Editing a minibinder against RimM

The target is ribosome maturation factor RimM from Siphonobacter, a protein that helps assemble the small ribosomal subunit.

Target sequence: MTKEDCYELGRITRVHGLKGELQLLFEVDDPFEYEELDSVLIEQKGQLIPFFVEQLNIQPNRIIAKFEEVDSIDKAQTLVGSKLWLTLDNLPDLDKGQFYYHDVVGYQVVDKTLGPLGTVREFASFSHQDILVMDYQGKEVLIPVINEMIGEADHDQQLLHVSLPEGLLDIYLSESSKDDGDEEEEHA

The starting design is a 68-residue minibinder: MKKKKKSIEKKILKIIAIPIIKKLFKIMKENRKPSHHTYARFWGPDDENVSPEGQLMLALFRILKLLQ

Predicted complex (target, then binder):
């Protein structure tokens, strides 16, 4: 089992109670999608080890789990700080028009007006805003993941549709240019 | 007269907006981190979870789009 086949669910934050329960933090959009979780992968020394869930109580302000064979404070304490992972087949179904980031890496980006552009390299974030990083003509083009610009994925043709504002690409294509030269030098 | 004034105003707005957008993109490029999300958080027409930075970027790109 490799991390490439998994996604990060969250981490274990602290021991809860006296009988091996643990408080978790889920780092996903909607923790309540996971109320029926049977098992989780806990990262230990870079390896993903399966643990079965006996009880999982998800509330808006805390998540408490009891894992099988974790029955003491001492054992529970050894897991604090560990990252939680799930296999990709545990991902919730998405609404129509949504896509998982990992599904579209490598897709051809196609603009509504400009036609085919580059390829999806990865997704990043700046502060709290997700960013699509596109490889285009040997440059990185950063496109905010917002509804106005990011459209649908066509998984059959491996296309990601976008609608970029005019001039956005020119900003990035001039990146290797001397942006200082656009100061207009007319400082009069 | 009316068309000539509108063309000049549009050119002036481009001069102001483009440097701001370039600076924003440079800041994004230099300060980006790997995304922790598994899918797009802003989906559908009710995408209210746009960050302040995202709202600013959207506004700037809308201005740029209107100037085209």
């Amino acid at each position: 089992m490799t991390k490439e086949d998994c996604y990060e669910l969250g981490r274990i934050t602290r021991v809860h109670g006296l009988k091996g329960e643990l408080q978790l933090l889920f780092e996903v959009d909607d923790p309540f999608e996971y109320e029926e979780l049977d098992s989780v992968l806990i990262e230990q020394k870079g390896q993903l080890i399966p643990f079965f869930v006996e009880q999982l109580n998800i509330q808006p302000n805390r998540i408490i789990a009891k894992f099988e064979e974790v029955d003491s404070i001492d054992k529970a304490q050894t897991l604090v700080g560990s990252k939680l992972w799930l296999t990709l087949d545990n991902l919730p179904d998405l609404d129509k028009g949504q896509f998982y980031y990992h599904d579209v890496v490598g897709y051809q980006v196609v603009d509504k007006t400009l036609g085919p552009l580059g390829t999806v390299r990865e997704f990043a974030s700046f502060s709290h805003q997700d960013i699509l990083v596109m490889d285009y003509q040997g440059k990185e083009v950063l496109i905010p993941v917002i509804n106005e610009m990011i459209g649908e994925a066509d998984h059959d043709q491996q296309l990601l549709h976008v609608s970029l504002p005019e001039g956005l690409l020119d900003i990035y294509l001039s990146e290797s240019s001397k942006d200082d030269g656009d100061e207009e030098e007319e400082h009069a | 007269m009316k068309k000539k004034k509108k063309s000049i105003e549009k050119k002036i707005l481009k001069i102001i907006a483009i440097p701001i957008i370039k600076k924003l993109f440079k800041i994004m490029k230099e300060n980006r981190k790997p995304s922790h999300h598994t899918y797009a958080r802003f989906w559908g027409p009710d995408d209210e979870n746009v960050s302040p930075e995202g709202q600013l970027m959207l506004a700037l790109f809308r201005i740029l789009k209107l100037l085209q």

The site on RimM includes a hydrophobic helical patch (Leu168, Ile171, Tyr172), a strand-rich surface around Phe126 and Pro144, and a region around Asp29 and Tyr101. The binder covers it with two helices and the long loop between them. All structures and binding changes described here are computational predictions, not experimental observations. Each design is compared with its parent, the best design up to that point.

Q: What does E53G do in the binder's second helix?

A: It scores level with the parent and is not kept. Glu53 lies against target Phe126 and Ser127 and hydrogen-bonds to the serine, whereas glycine only grazes them. These side-chain contacts appear dispensable.

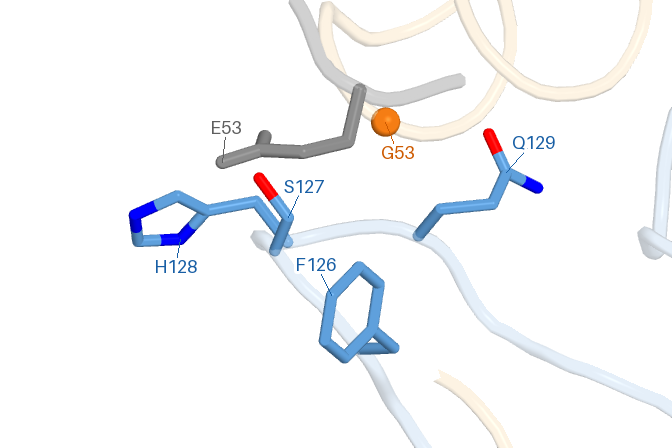
E53G beside target Phe126, Ser127, His128 and Gln129, with the old side chain gray, the new one orange and target residues blue. Each close-up shows one of several predicted models, with close polar atoms joined by dashes; the text follows the consensus of the predictions, so the two can differ.

Q: How does T38G fare in the binder's loop?

A: It comes out ahead in the prediction and is carried forward. Thr38 rests on target Tyr7, Leu91 and Tyr100 and shares a backbone hydrogen bond with Tyr101, while glycine has no lasting partner. Elsewhere, binder His37 reaches target Glu27 and Val28, and binder Lys22 bonds to target Ser174. The gain may come from the loop resettling in this particular parent.

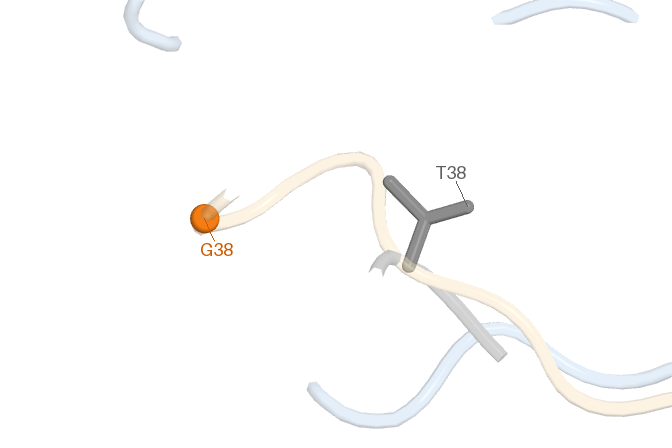
T38G, with the old binder laid onto the new pose and no target residue near enough to draw.

Q: What about G44F, further along the loop?

A: The predicted effect is negative, so glycine stays. Both residues merely brush target Asn147, and binder His37 loses its contacts with target Glu27 and Val28. The ring finds nothing to bury itself against and may disturb the loop's shape.

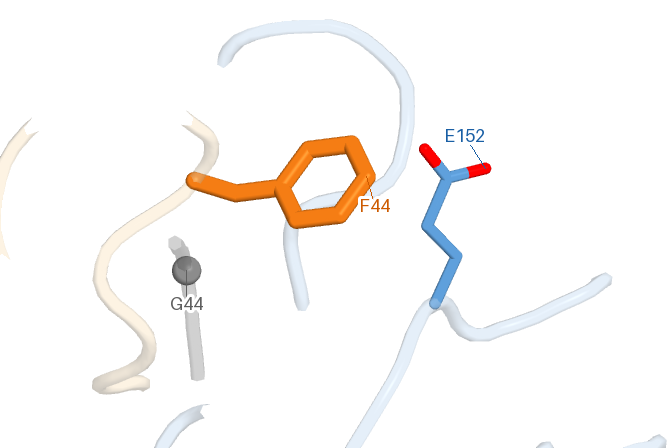
G44F with target Glu152, the old binder laid onto the new pose.

Q: What follows from G54T in the second helix?

A: This design scores far above the parent and replaces it. Gly54 offers only a backbone hydrogen bond to target Gln129. Threonine also bonds to Gln129, and it nestles against that residue, Pro144 and Ile146. Its hydroxyl and methyl groups seem well matched to a spot where polar and hydrophobic surfaces meet.

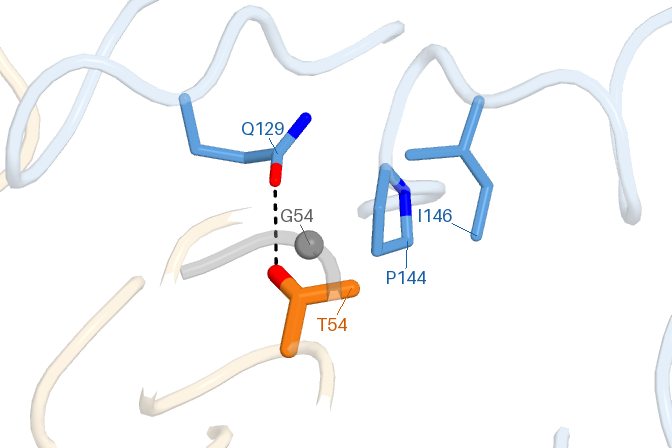
G54T with target Gln129, Pro144 and Ile146.

Q: How does K65R, late in the second helix, compare?

A: The prediction hardly moves, and lysine stays. Either positive side chain only skims target Glu166, without forming a steady salt bridge.

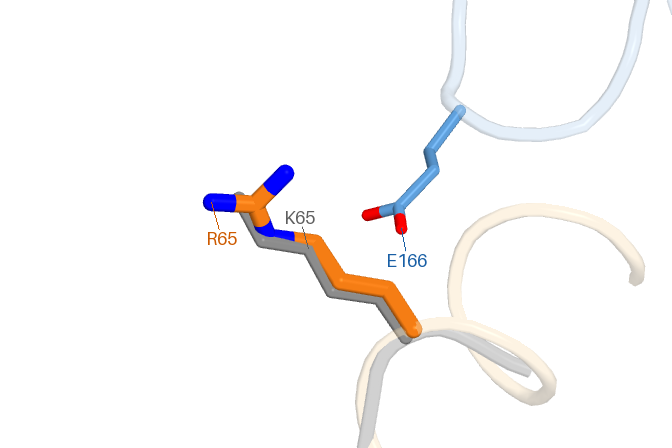
K65R beside target Glu166.

Q: What happens with Y39H in the loop?

A: It ties with the parent and is set aside. The smaller ring retains contact with target Tyr7, Leu91 and His102 but gives up Leu88 and a backbone hydrogen bond to His102. Binder His37 gains a hydrogen bond to target Asp29, so gains and losses may cancel.

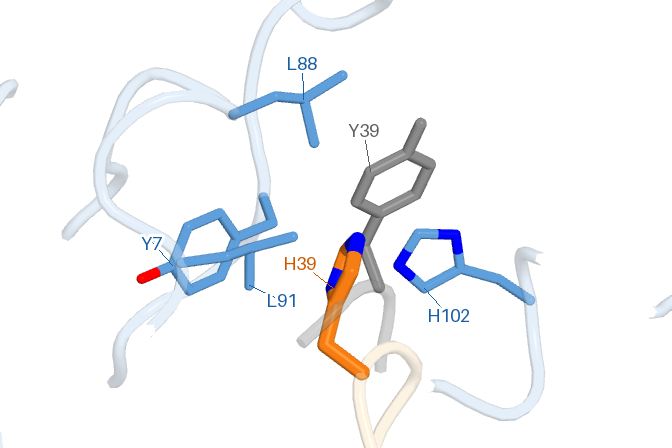
Y39H among target Tyr7, Leu88, Leu91 and His102.

Q: What does G44A/R62E/K65I do across the loop and second helix?

A: It comes out far behind in the prediction and is dropped. Binder Arg62 forms a salt bridge with target Glu148, which a glutamate, being of like charge, cannot replace. Binder Ala44 adds a backbone hydrogen bond to target Asn147, and binder Ile65 leans on target Glu166. The charge reversal and the loss of glycine are both plausible causes, but this design cannot separate them.

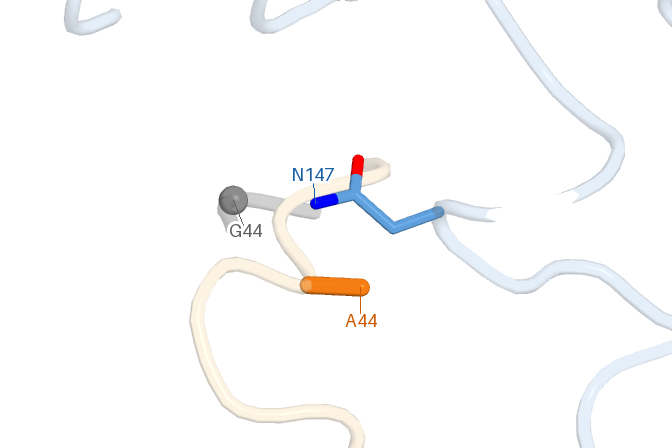
G44A beside target Asn147.

Q: How does F25L fare in the first helix?

A: The predicted effect is neutral, and the parent stands. Phe25 spans target Leu168, Ile171 and Tyr172, while leucine holds only Tyr172. A smaller hydrophobic side chain seems adequate here.

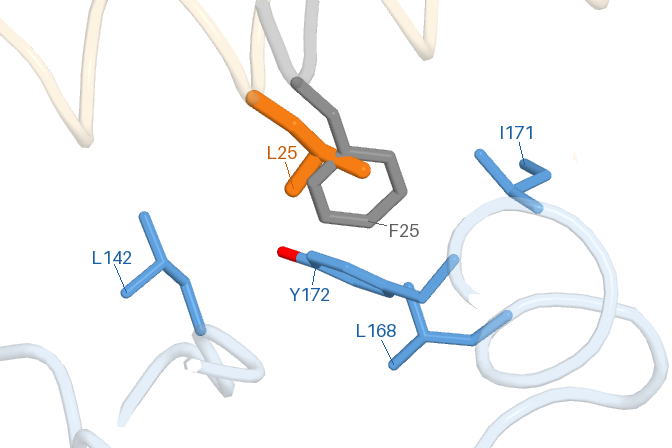
F25L with target Leu142, Leu168, Ile171 and Tyr172.

Q: What comes of shortening a loop side chain with E48D?

A: It scores about the same and is not adopted. Both acids sit against target Ile146 and Asn147 and bond to the backbone of Asn147. Aspartate misses glutamate's hydrogen bond to that residue's side chain, apparently at little cost.

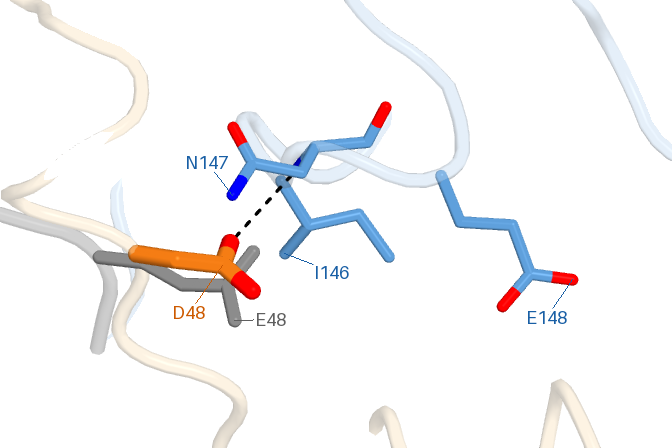
E48D with target Ile146, Asn147 and Glu148.

Q: And A40V, also in the loop?

A: It comes out even, so alanine remains. Ala40 touches target Tyr7, and valine extends to Leu91, Tyr100 and His102 as well. Binder Tyr39, however, loses target Tyr7 and Leu88, suggesting that the two neighbours compete for the same surface.

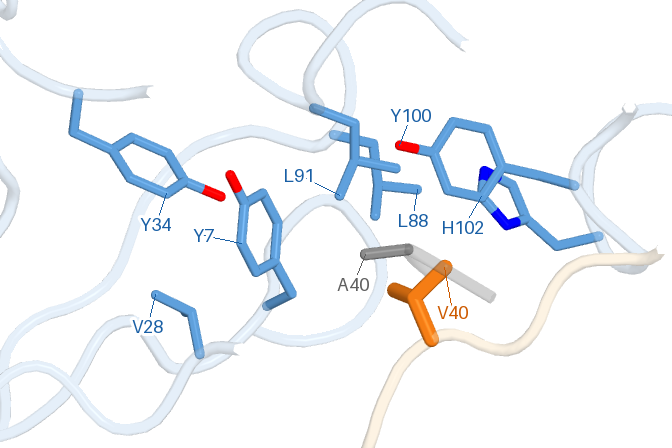
A40V with target residues including Tyr7, Leu91, Tyr100 and His102.

Q: What does I21L/Y39S/D47N do across the first helix and loop?

A: The predicted effect is positive, and all three edits pass into the new parent. Binder Leu21 meets target Ile171 just as isoleucine does. Binder Ser39 keeps only target Tyr7 of the tyrosine's partners. Where binder Asp47 scarcely reaches target Gln98, asparagine hydrogen-bonds to the backbone of target Val145 and, through its own backbone, to target Asn147.

An amide can donate a hydrogen bond where a carboxylate cannot, which may help. But binder Arg32 also gains a salt bridge with target Glu122, other loop contacts shift, and no single edit can take the credit.

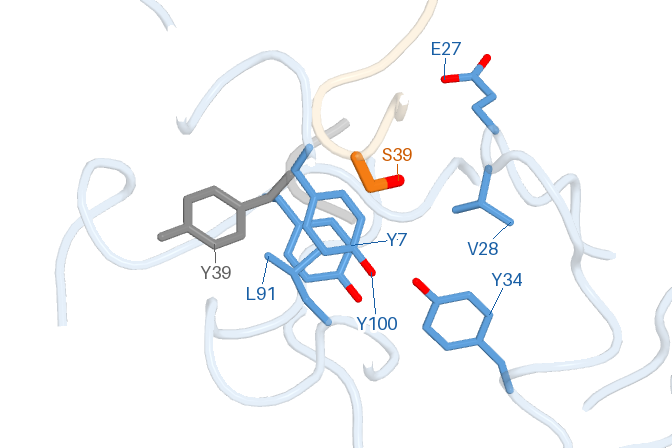
Y39S with target residues including Tyr7, Glu27, Val28 and Leu91, the old binder laid onto the new pose.

Q: What if G38T restores the loop's original threonine?

A: It scores level with the parent, which keeps its glycine. Gly38 is only fleetingly near target His102, whereas threonine bonds to it through the backbone and rests on target Tyr7. Glycine's earlier advantage therefore seems to depend on the surrounding sequence.

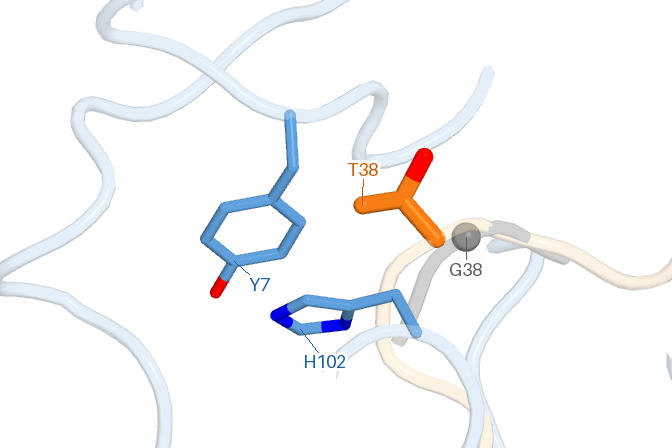
G38T with target Tyr7 and His102.

Q: How does F25L/F42E/W43Y, in the first helix and loop, compare?

A: It scores below the parent and is discarded. Binder Leu25 retains the phenylalanine's partners, but the loop residues trade places. In the parent, binder Phe42 lies against target Phe99, Val145 and Ile150, and binder Trp43 hydrogen-bonds to target Asp29. Now Tyr43 takes over that hydrophobic patch, leaving Glu42 beside the target's negatively charged Asp29. Repulsion and the loop's shift are likely costs, since F25L alone is neutral in an earlier parent, but neither loop edit is tested separately.

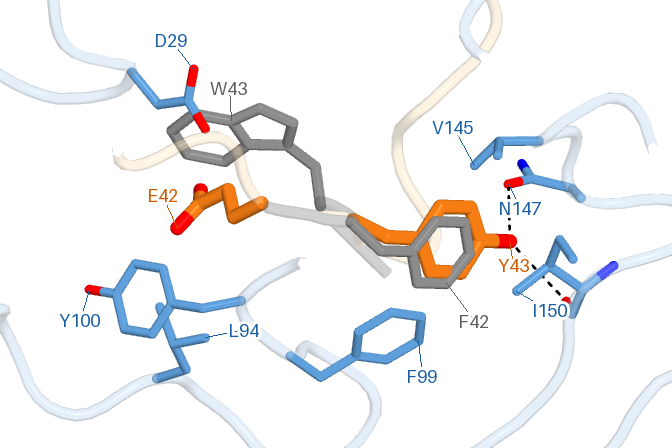
F42E/W43Y with target residues including Asp29, Phe99, Val145 and Ile150, the old binder laid onto the new pose.

Q: What is the effect of G44D in the loop?

A: It comes out behind in the prediction and is not kept. Glycine hovers near target Gly97, Gln98 and Asn147, and aspartate only grazes Asn147. As with G44F, binder His37 loses target Glu27 and Val28, and here its bond to target Asp29 goes too. Similar losses from such different side chains suggest that the loop relies on glycine's backbone freedom.

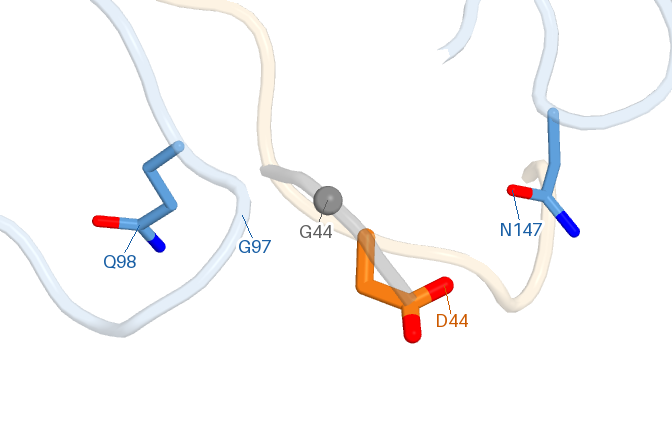
G44D with target Gly97, Gln98 and Asn147.

Q: What does the loop edit H36K do?

A: The prediction is essentially unchanged, and histidine stays. His36 sits against target Ser125, while lysine forms salt bridges with target Asp29 and Asp130. The cost of shedding water and ordering a flexible side chain may offset that attraction.

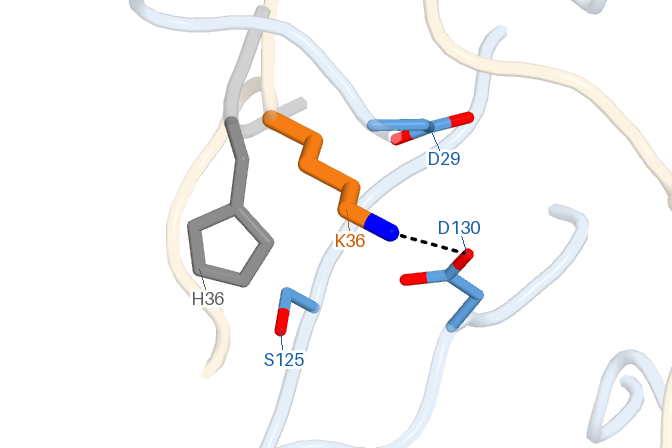
H36K with target Asp29, Ser125 and Asp130.

Q: How does E48S fare in the loop?

A: It comes out even and is not adopted. In this parent Glu48 has no stable contact with the target, and serine makes none either, so there seems little to lose.

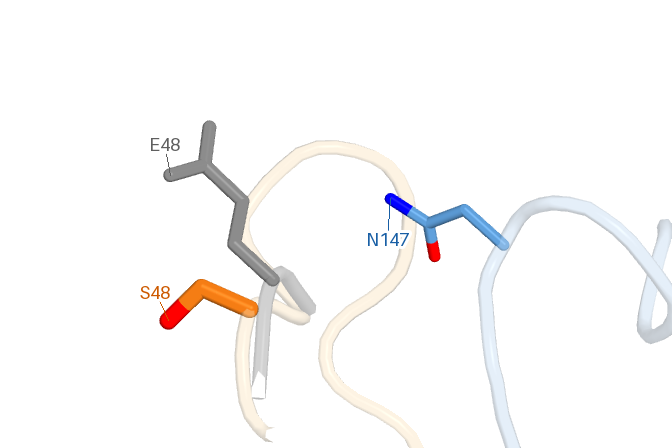
E48S near target Asn147.

The best design overall carries I21L/T38G/Y39S/D47N/G54T. It scores far above the starting design, and its interface is predicted with confidence.

Final sequence: MKKKKKSIEKKILKIIAIPILKKLFKIMKENRKPSHHGSARFWGPDNENVSPETQLMLALFRILKLLQ

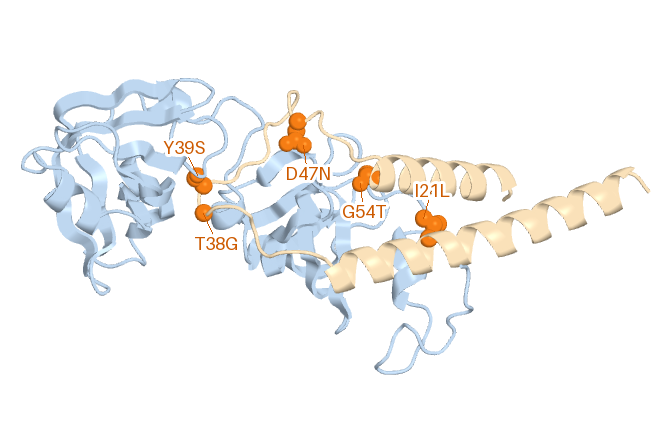
The whole final complex, with the target pale blue, the binder pale orange and side chains that differ from the start as orange spheres.

Against RimM, the predictions favor hydrophobic helix faces joined by a loop rich in hydrogen bonds to the target. Binder Leu21, Phe25 and Phe61 cover the patch around target Ile171, with leucine also tolerated at position 25. Binder Met28 meets target Phe126, Ile131 and Leu142, while binder Met57 and Leu58 cover target Pro144 and Ile146. The clearest single gain is threonine at binder position 54, a small side chain that can both bond to target Gln129 and fit against the neighbouring hydrophobic surface.

In the binder's loop, the favored arrangement pairs positive Arg32 and Arg41 with target acids, sets aromatic Phe42 on target Phe99, Val145 and Ile150, and keeps glycine at position 44. Hydrogen-bonding Asn47 is supported only as part of a combination, and glycine at 38 helps only in some settings. The predictions argue against replacing binder Gly44 and, less certainly because those edits come in groups, against acids at binder positions 42 and 62, near target Asp29 and Glu148. Extra contacts alone, as at binder positions 36 and 40, bring no predicted gain in binding.